An antibody against MtrA, one side chain at a time

An arginine stood on a helix of the target, offering a binder both a positive charge to pair with and a long stem to lean against. It belonged to the araC/xylS-type helix-turn-helix domain of MtrA, a transcriptional regulator from Neisseria gonorrhoeae, and the binder was an antibody Fv. All the structures and outcomes described here were computed by a model, and none was measured in an experiment.

The target sequence: KRLGHLIQKVIDKPEDEWNIDKMVAAANMSRAQLMRRFKSQVGLSPHAFVNHIRLQKGALLLKKTPDSVLEVALSVGFQSETHFGKAFKRQYHVSPGQYRKE

The starting antibody: VH: QVQLVQSGAEVKKPGASVKVSCKGSGYIFTLFDIHWVRQAPGQRLEWIGEIHPAIRYTKYNQKFKGRVTLTVDISASTAYMELSSLRSEDTAVYYCARLILEDGIWLDIWGQGTLVTVSS VL: DVVMTQSPLSLPVTPGEPASISCRSSQSLLDSDGYTDLNWYLQKPGQSPQLLIYGASNRFSGVPDRFSGSGSGTDFTLKISRVEAEDVGVYYCMQTLQLPFTFGQGTKVEIK

In silico complex, binder last:
Amino acid sequence: KRLGHLIQKVIDKPEDEWNIDKMVAAANMSRAQLMRRFKSQVGLSPHAFVNHIRLQKGALLLKKTPDSVLEVALSVGFQSETHFGKAFKRQYHVSPGQYRKE
Amino acid sequence: QVQLVQSGAEVKKPGASVKVSCKGSGYIFTLFDIHWVRQAPGQRLEWIGEIHPAIRYTKYNQKFKGRVTLTVDISASTAYMELSSLRSEDTAVYYCARLILEDGIWLDIWGQGTLVTVSS
Amino acid sequence: DVVMTQSPLSLPVTPGEPASISCRSSQSLLDSDGYTDLNWYLQKPGQSPQLLIYGASNRFSGVPDRFSGSGSGTDFTLKISRVEAEDVGVYYCMQTLQLPFTFGQGTKVEIK
């Protein structure tokens, strides 16, 4: 299943550059088909899905490694600590630094 | 079809505990947070807490501090809410709901509700 | 906690007439990303709540266009252009700006 293949690739390597063109190519669908099918079958837009997986991996790294918040953010595919922190807090209602301490 | 199915009604005595289950189906369980909300008779909806299944991270309404525990069994796609030291004012319908985070935040799918009655 | 206040609390209507429900929050619901974290739910008799409006003004999938939401900041309105019998129930506004999520008192819409 082409959508399932894309989903697994994102889960395996969320840190890769997942722009719409790359996702379209990996799913072998039109942009409109991808957006519609992804929303209906996953329940999230492709961007929201990628960010969700990146944040999950970030949360695991915050607990398992001594890496800085910046190092974690970059390693999971965010372009800055600020964007990671904002997305993390929106998703989990706690900053990455506070999450690590808990 | 996306749904959340909750365990059945419970009658409890003051001081007891209750554990309500919420089984998700038709979607990737670990991708979405589960929130718990209750409604006492004639009262407004009241948020209890949330759990993020993939990382088992929880947040609780401070009103219930120390009395509520949220857990998940990922292999069964099931969330649980346990409320201890029950009082008569805990009589309510308890709901689980799935959180959507997109370009906004909302609860899109709700369980059918579980009536918990606390009486002596 | 963000306090959500609805008015009226009871709204008897005649089928075919418009209905309007007000919701006021104790602080602005505009988040740092520009989203307005205000949602509207309908709880029909004997049922769990169902989403009508998210982000103050966006109709959820499958919700009839007679339902509309408006407002910003702290003042929000849900309108039903022509009430139908199936619209009876209790309407709640809900904020998701911060934890704990909080709801208004509810507005009971009923046929008179």

Numbering runs sequentially along each chain and follows no antibody scheme. Heavy and light chain residues carry the prefixes H: and L:, while target residues have none. Each step made one edit to the incumbent, the best design up to that point.

Step 1 changed L to D at position H:31, in the first heavy chain loop. The leucine had rested against the target's L44, F49 and H52, and its backbone had formed a hydrogen bond with that histidine. The variant was predicted to bind far worse, and the leucine stayed. No reliable placement of the antibody emerged, so there were no new contacts to read. The likely cost was bringing a small charged group, which prefers water, to a largely greasy patch.

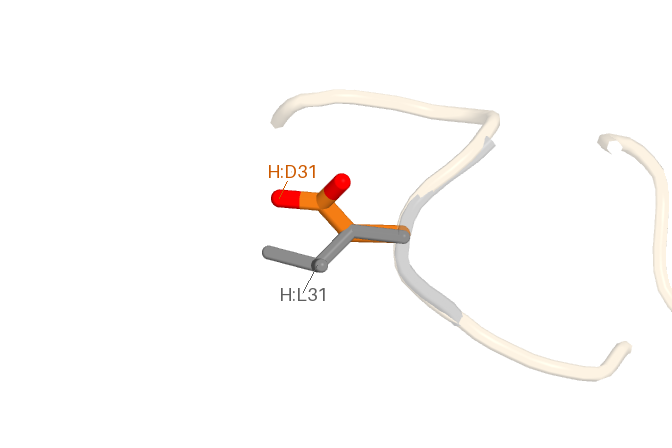
L to D at position H:31, with the old binder laid onto the new pose, the old side chain gray, the new one orange, and target residues blue in close-ups that include them. Here and below, any dashes link polar atoms that lie close in one sampled model; the text goes by what most predictions agree on, which may be fewer bonds.

Step 2 turned to the first light chain loop, with D to A at position L:31. This aspartate had made no consistent contact with the target. The edit was expected to help, and the variant became the incumbent. The alanine only grazed R90, but the company around that arginine changed: H:I105 and L:D33 settled against it, while L:Y35 lost contact and H:E102 gave up a backbone hydrogen bond to it. The benefit was probably indirect, perhaps from letting the loops rearrange around R90.

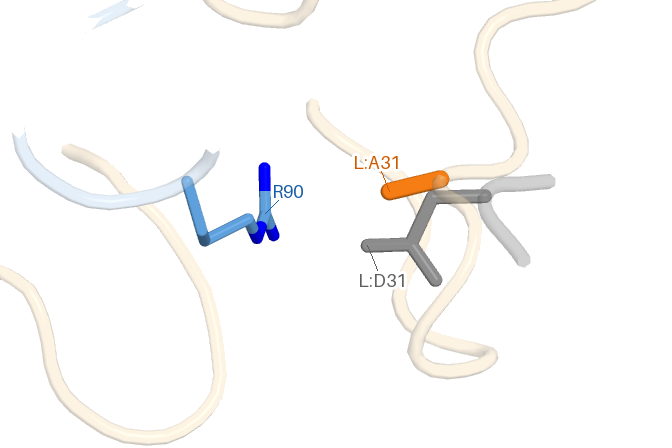
D to A at position L:31, shown with the target's R90.

In step 3 the edit was L to S at position H:101, in the third heavy chain loop, where the leucine had lain against R90 and Q91. Predicted binding fell sharply, and the edit was dropped. The model could not place this antibody with confidence. Serine is short and polar, and it presumably could not replace the broad nonpolar surface that leucine offered to the stems of those two residues.

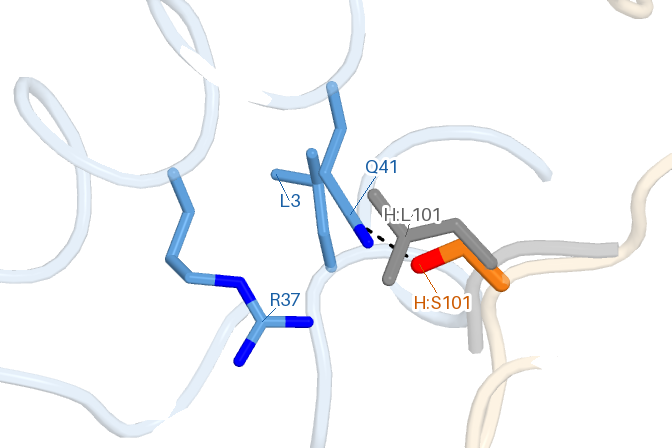
L to S at position H:101, with the old binder laid onto the new pose and the target's L3, R37 and Q41 drawn.

Step 4 changed the next residue along, E to D at position H:102. The glutamate had formed a salt bridge with K39 and hydrogen bonds to both the backbone and the side chain of S45. This variant was predicted to bind better and took over as the incumbent. The aspartate kept both bonds to S45 and added a contact with A48, although the salt bridge was absent from this structure and H:Y57 lost touch with Y92. Being one carbon shorter, it may have held S45 more snugly, with less flexibility to give up on binding.

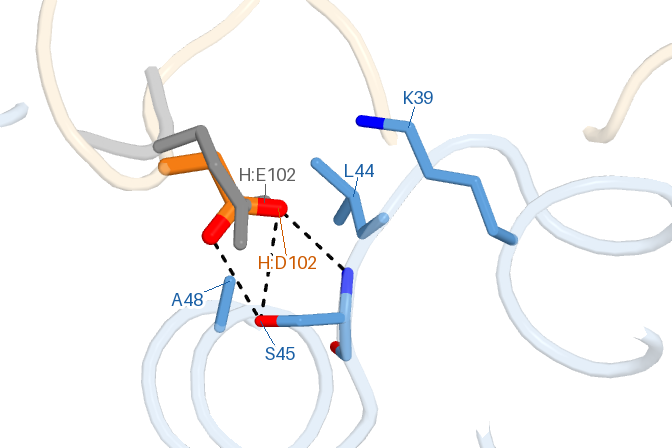
E to D at position H:102, shown with the target's K39, L44, S45 and A48.

Step 5 tried E to Y at position H:50, in the second heavy chain loop, replacing a hydrogen bond partner of H93. Predicted binding was about the same, so the incumbent stood. The tyrosine leaned on H93 and bonded to the backbone of Y92, and both H:H52 and H:Y57 picked up contacts. However, H:T30 and H:A54 lost their hold on Q56, so gains in one place seem to have been paid for in another.

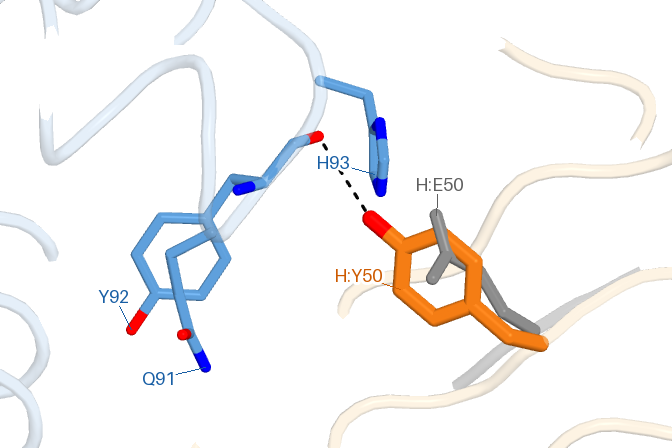
E to Y at position H:50, shown with the target's Q91, Y92 and H93.

Step 6 made the edit Y to I at position H:57, in the same loop. The tyrosine had touched V94, Y99 and E102 of the target and formed a hydrogen bond with that glutamate. The change was expected to hurt slightly and was not kept. Isoleucine reached Y92 and Y99 but neither V94 nor E102, and nearby H:I55 slipped away from L60 and Y99. A smaller hydrophobic residue apparently did part of the job, without the ring's reach or its hydroxyl.

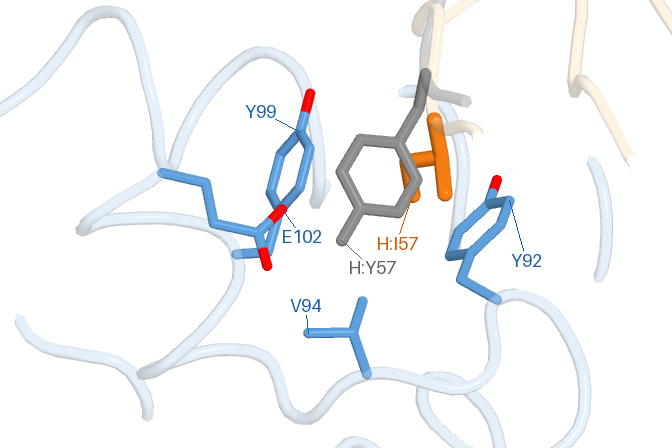
Y to I at position H:57, shown with the target's Y92, V94, Y99 and E102.

Step 7 introduced A to F at position H:54, where the alanine had sat against Q56. The prediction hardly moved, and the alanine remained. The ring extended to L60 while still touching Q56, and H:D33 gained a hydrogen bond to Q91. Meanwhile H:I55 lost L60, and H:Y57 lost its bond to the target's E102. The phenylalanine may simply have taken over a contact that its neighbor already supplied.

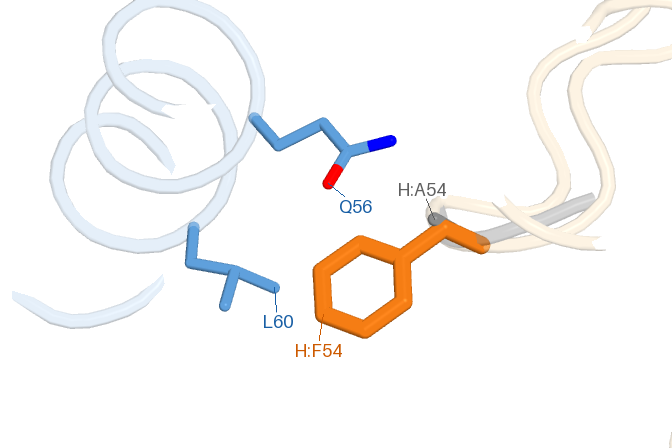
A to F at position H:54, shown with the target's Q56 and L60.

Step 8 replaced the same alanine beside Q56, this time with A to Y at position H:54. It was expected neither to help nor to hurt, and the incumbent was retained. Tyrosine also touched Q56 and L60 and brought the bond between H:D33 and Q91, without the losses seen with phenylalanine. The contacts do not explain why this earned nothing, though both rings suggest a position with room to spare and little reward for filling it.

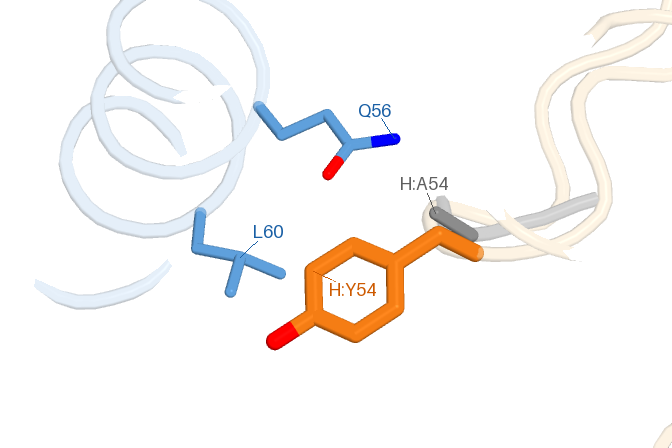
A to Y at position H:54, shown with the target's Q56 and L60.

Step 9 returned to the third heavy chain loop with I to Y at position H:100. The isoleucine had only brushed G43 and L44. The variant was predicted to bind about as well as the incumbent and was set aside. Its tyrosine lay against K39 and L44 and formed a hydrogen bond with the lysine. Elsewhere H:L101 came away from Q91, and H:I105 and L:D33 from R90, which plausibly cancelled the gain.

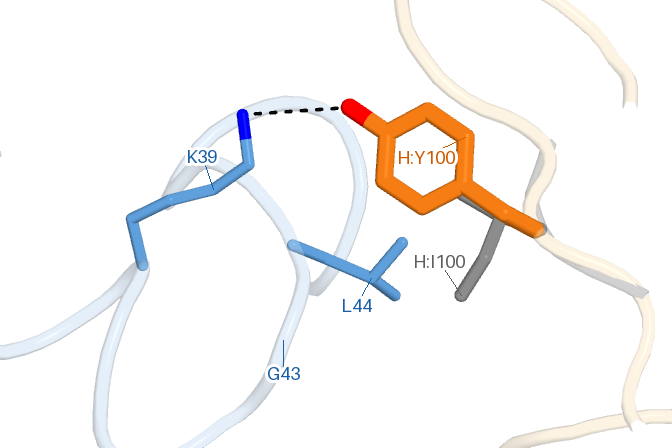
I to Y at position H:100, shown with the target's K39, G43 and L44.

Step 10 was H to Y at position H:52, in the second heavy chain loop, where the histidine had rested on Y92. This edit was expected to hurt badly, and the histidine was kept. With no trustworthy structure of the complex, the reason is uncertain. One reading is that the space beside Y92 suited a compact ring and could not take a longer one.

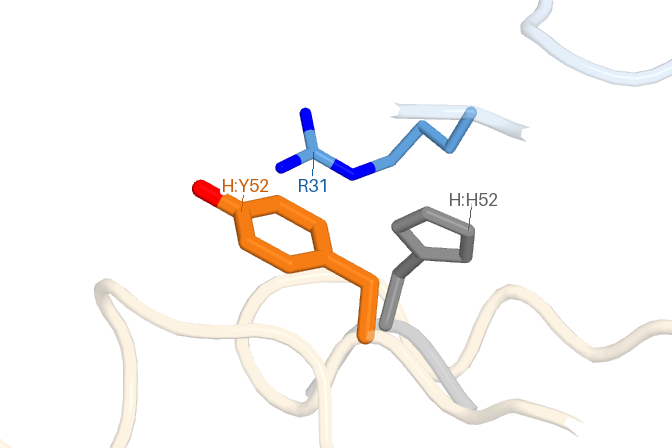
H to Y at position H:52, with the old binder laid onto the new pose and the target's R31 drawn.

Step 11 tested I to Y at position H:105, a residue of the third heavy chain loop that had leaned on R90. Predicted binding stayed level, and the incumbent held. The tyrosine touched R90 and H93 and formed hydrogen bonds with H93 and the backbone of Q91, while H:E50 lost its own bond to H93. That exchange may partly explain the draw, as may the cost of taking polar groups out of water.

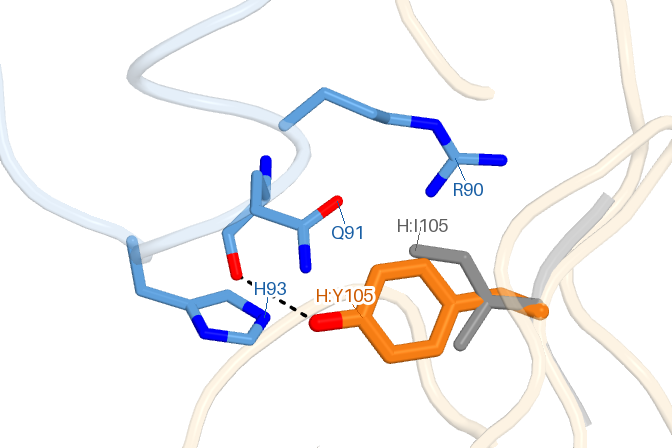
I to Y at position H:105, shown with the target's R90, Q91 and H93.

Step 12 changed F to W at position H:32, in the first heavy chain loop. The phenylalanine had covered G43 and L44 in a loop of the target. The variant was predicted to bind much worse and was discarded. It gave no dependable pose to inspect. Glycine lets a ring come very close to the backbone, and such a fit may have left no room for the larger tryptophan.

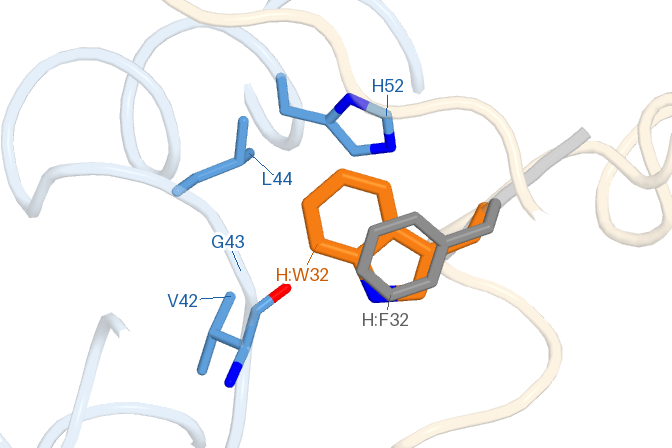
F to W at position H:32, with the old binder laid onto the new pose and the target's V42, G43, L44 and H52 drawn.

Step 13 made the edit I to R at position H:105, again replacing the isoleucine that lay against R90. The result was predicted to bind better and became the incumbent. The new arginine formed a hydrogen bond to the backbone of R90, while H:Y57 regained Y92 and H:E50 lost its bond to H93. Two positive charges now sat close together, which would ordinarily be unfavorable. In this design, though, L:D33 and L:D37 both formed salt bridges with R90, and they may have offset the repulsion enough for the backbone bond to pay.

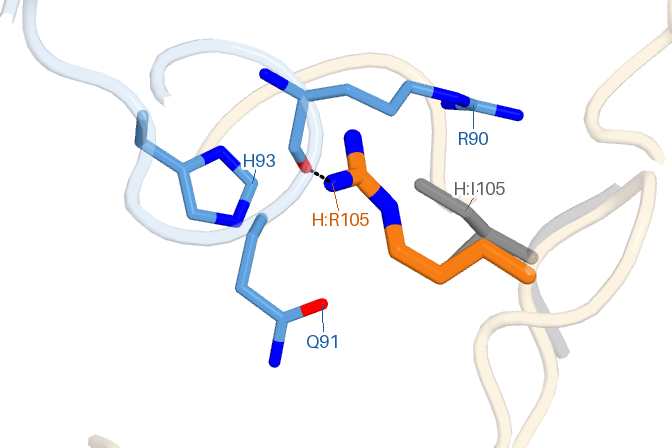
I to R at position H:105, shown with the target's R90, Q91 and H93.

Step 14 applied A to F at position H:54 to the new incumbent, whose alanine still touched Q56. It made no appreciable difference to predicted binding and was not carried forward. Once more the ring reached L60 as H:I55 lost it. Hydrogen bonds appeared from H:D33 to Q91 and from H:D103 to H47, but H:Y57 left Y92, and H:D102 lost a salt bridge it had by then formed with K39. The changes looked like another even trade.

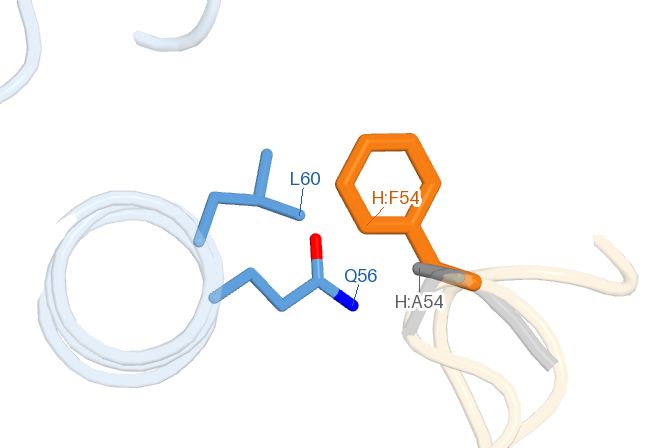
A to F at position H:54 in the design carrying H:R105, shown with the target's Q56 and L60.

The best design overall was the one from step 13, which combined D to A at position L:31, E to D at position H:102 and I to R at position H:105. It was predicted to bind far better than the start, and its interface was modelled with confidence.

Its sequence: VH: QVQLVQSGAEVKKPGASVKVSCKGSGYIFTLFDIHWVRQAPGQRLEWIGEIHPAIRYTKYNQKFKGRVTLTVDISASTAYMELSSLRSEDTAVYYCARLILDDGRWLDIWGQGTLVTVSS VL: DVVMTQSPLSLPVTPGEPASISCRSSQSLLASDGYTDLNWYLQKPGQSPQLLIYGASNRFSGVPDRFSGSGSGTDFTLKISRVEAEDVGVYYCMQTLQLPFTFGQGTKVEIK

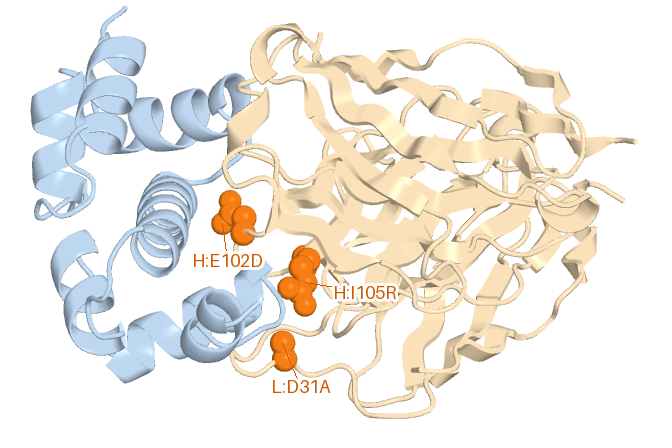
The whole final complex, with the target pale blue, the binder pale orange and the side chains that differ from the start as orange spheres.

Against this target, the predictions favored a set of closely fitted side chains: leucine at H:31 on the patch formed by L44, F49 and H52, phenylalanine at H:32 over G43 and L44, histidine at H:52 against Y92, and leucine at H:101 along R90 and Q91. Each was tested with only one substitute, but making either leucine charged or polar, or enlarging either ring, was expected to hurt severely. Beside them, H:I55 covered A59, L60, Y92 and Y99, and tyrosine was mildly preferred to isoleucine at H:57.

Around those contacts, the predictions favored a short acid at H:102 to hold S45, alanine over aspartate at L:31, and arginine at H:105 to reach the backbone of R90, with light chain aspartates pairing with the target arginine's charge. Added aromatic rings at H:50, H:54, H:100 and H:105 were tolerated but brought no predicted gain, and their new contacts often came at the expense of existing ones.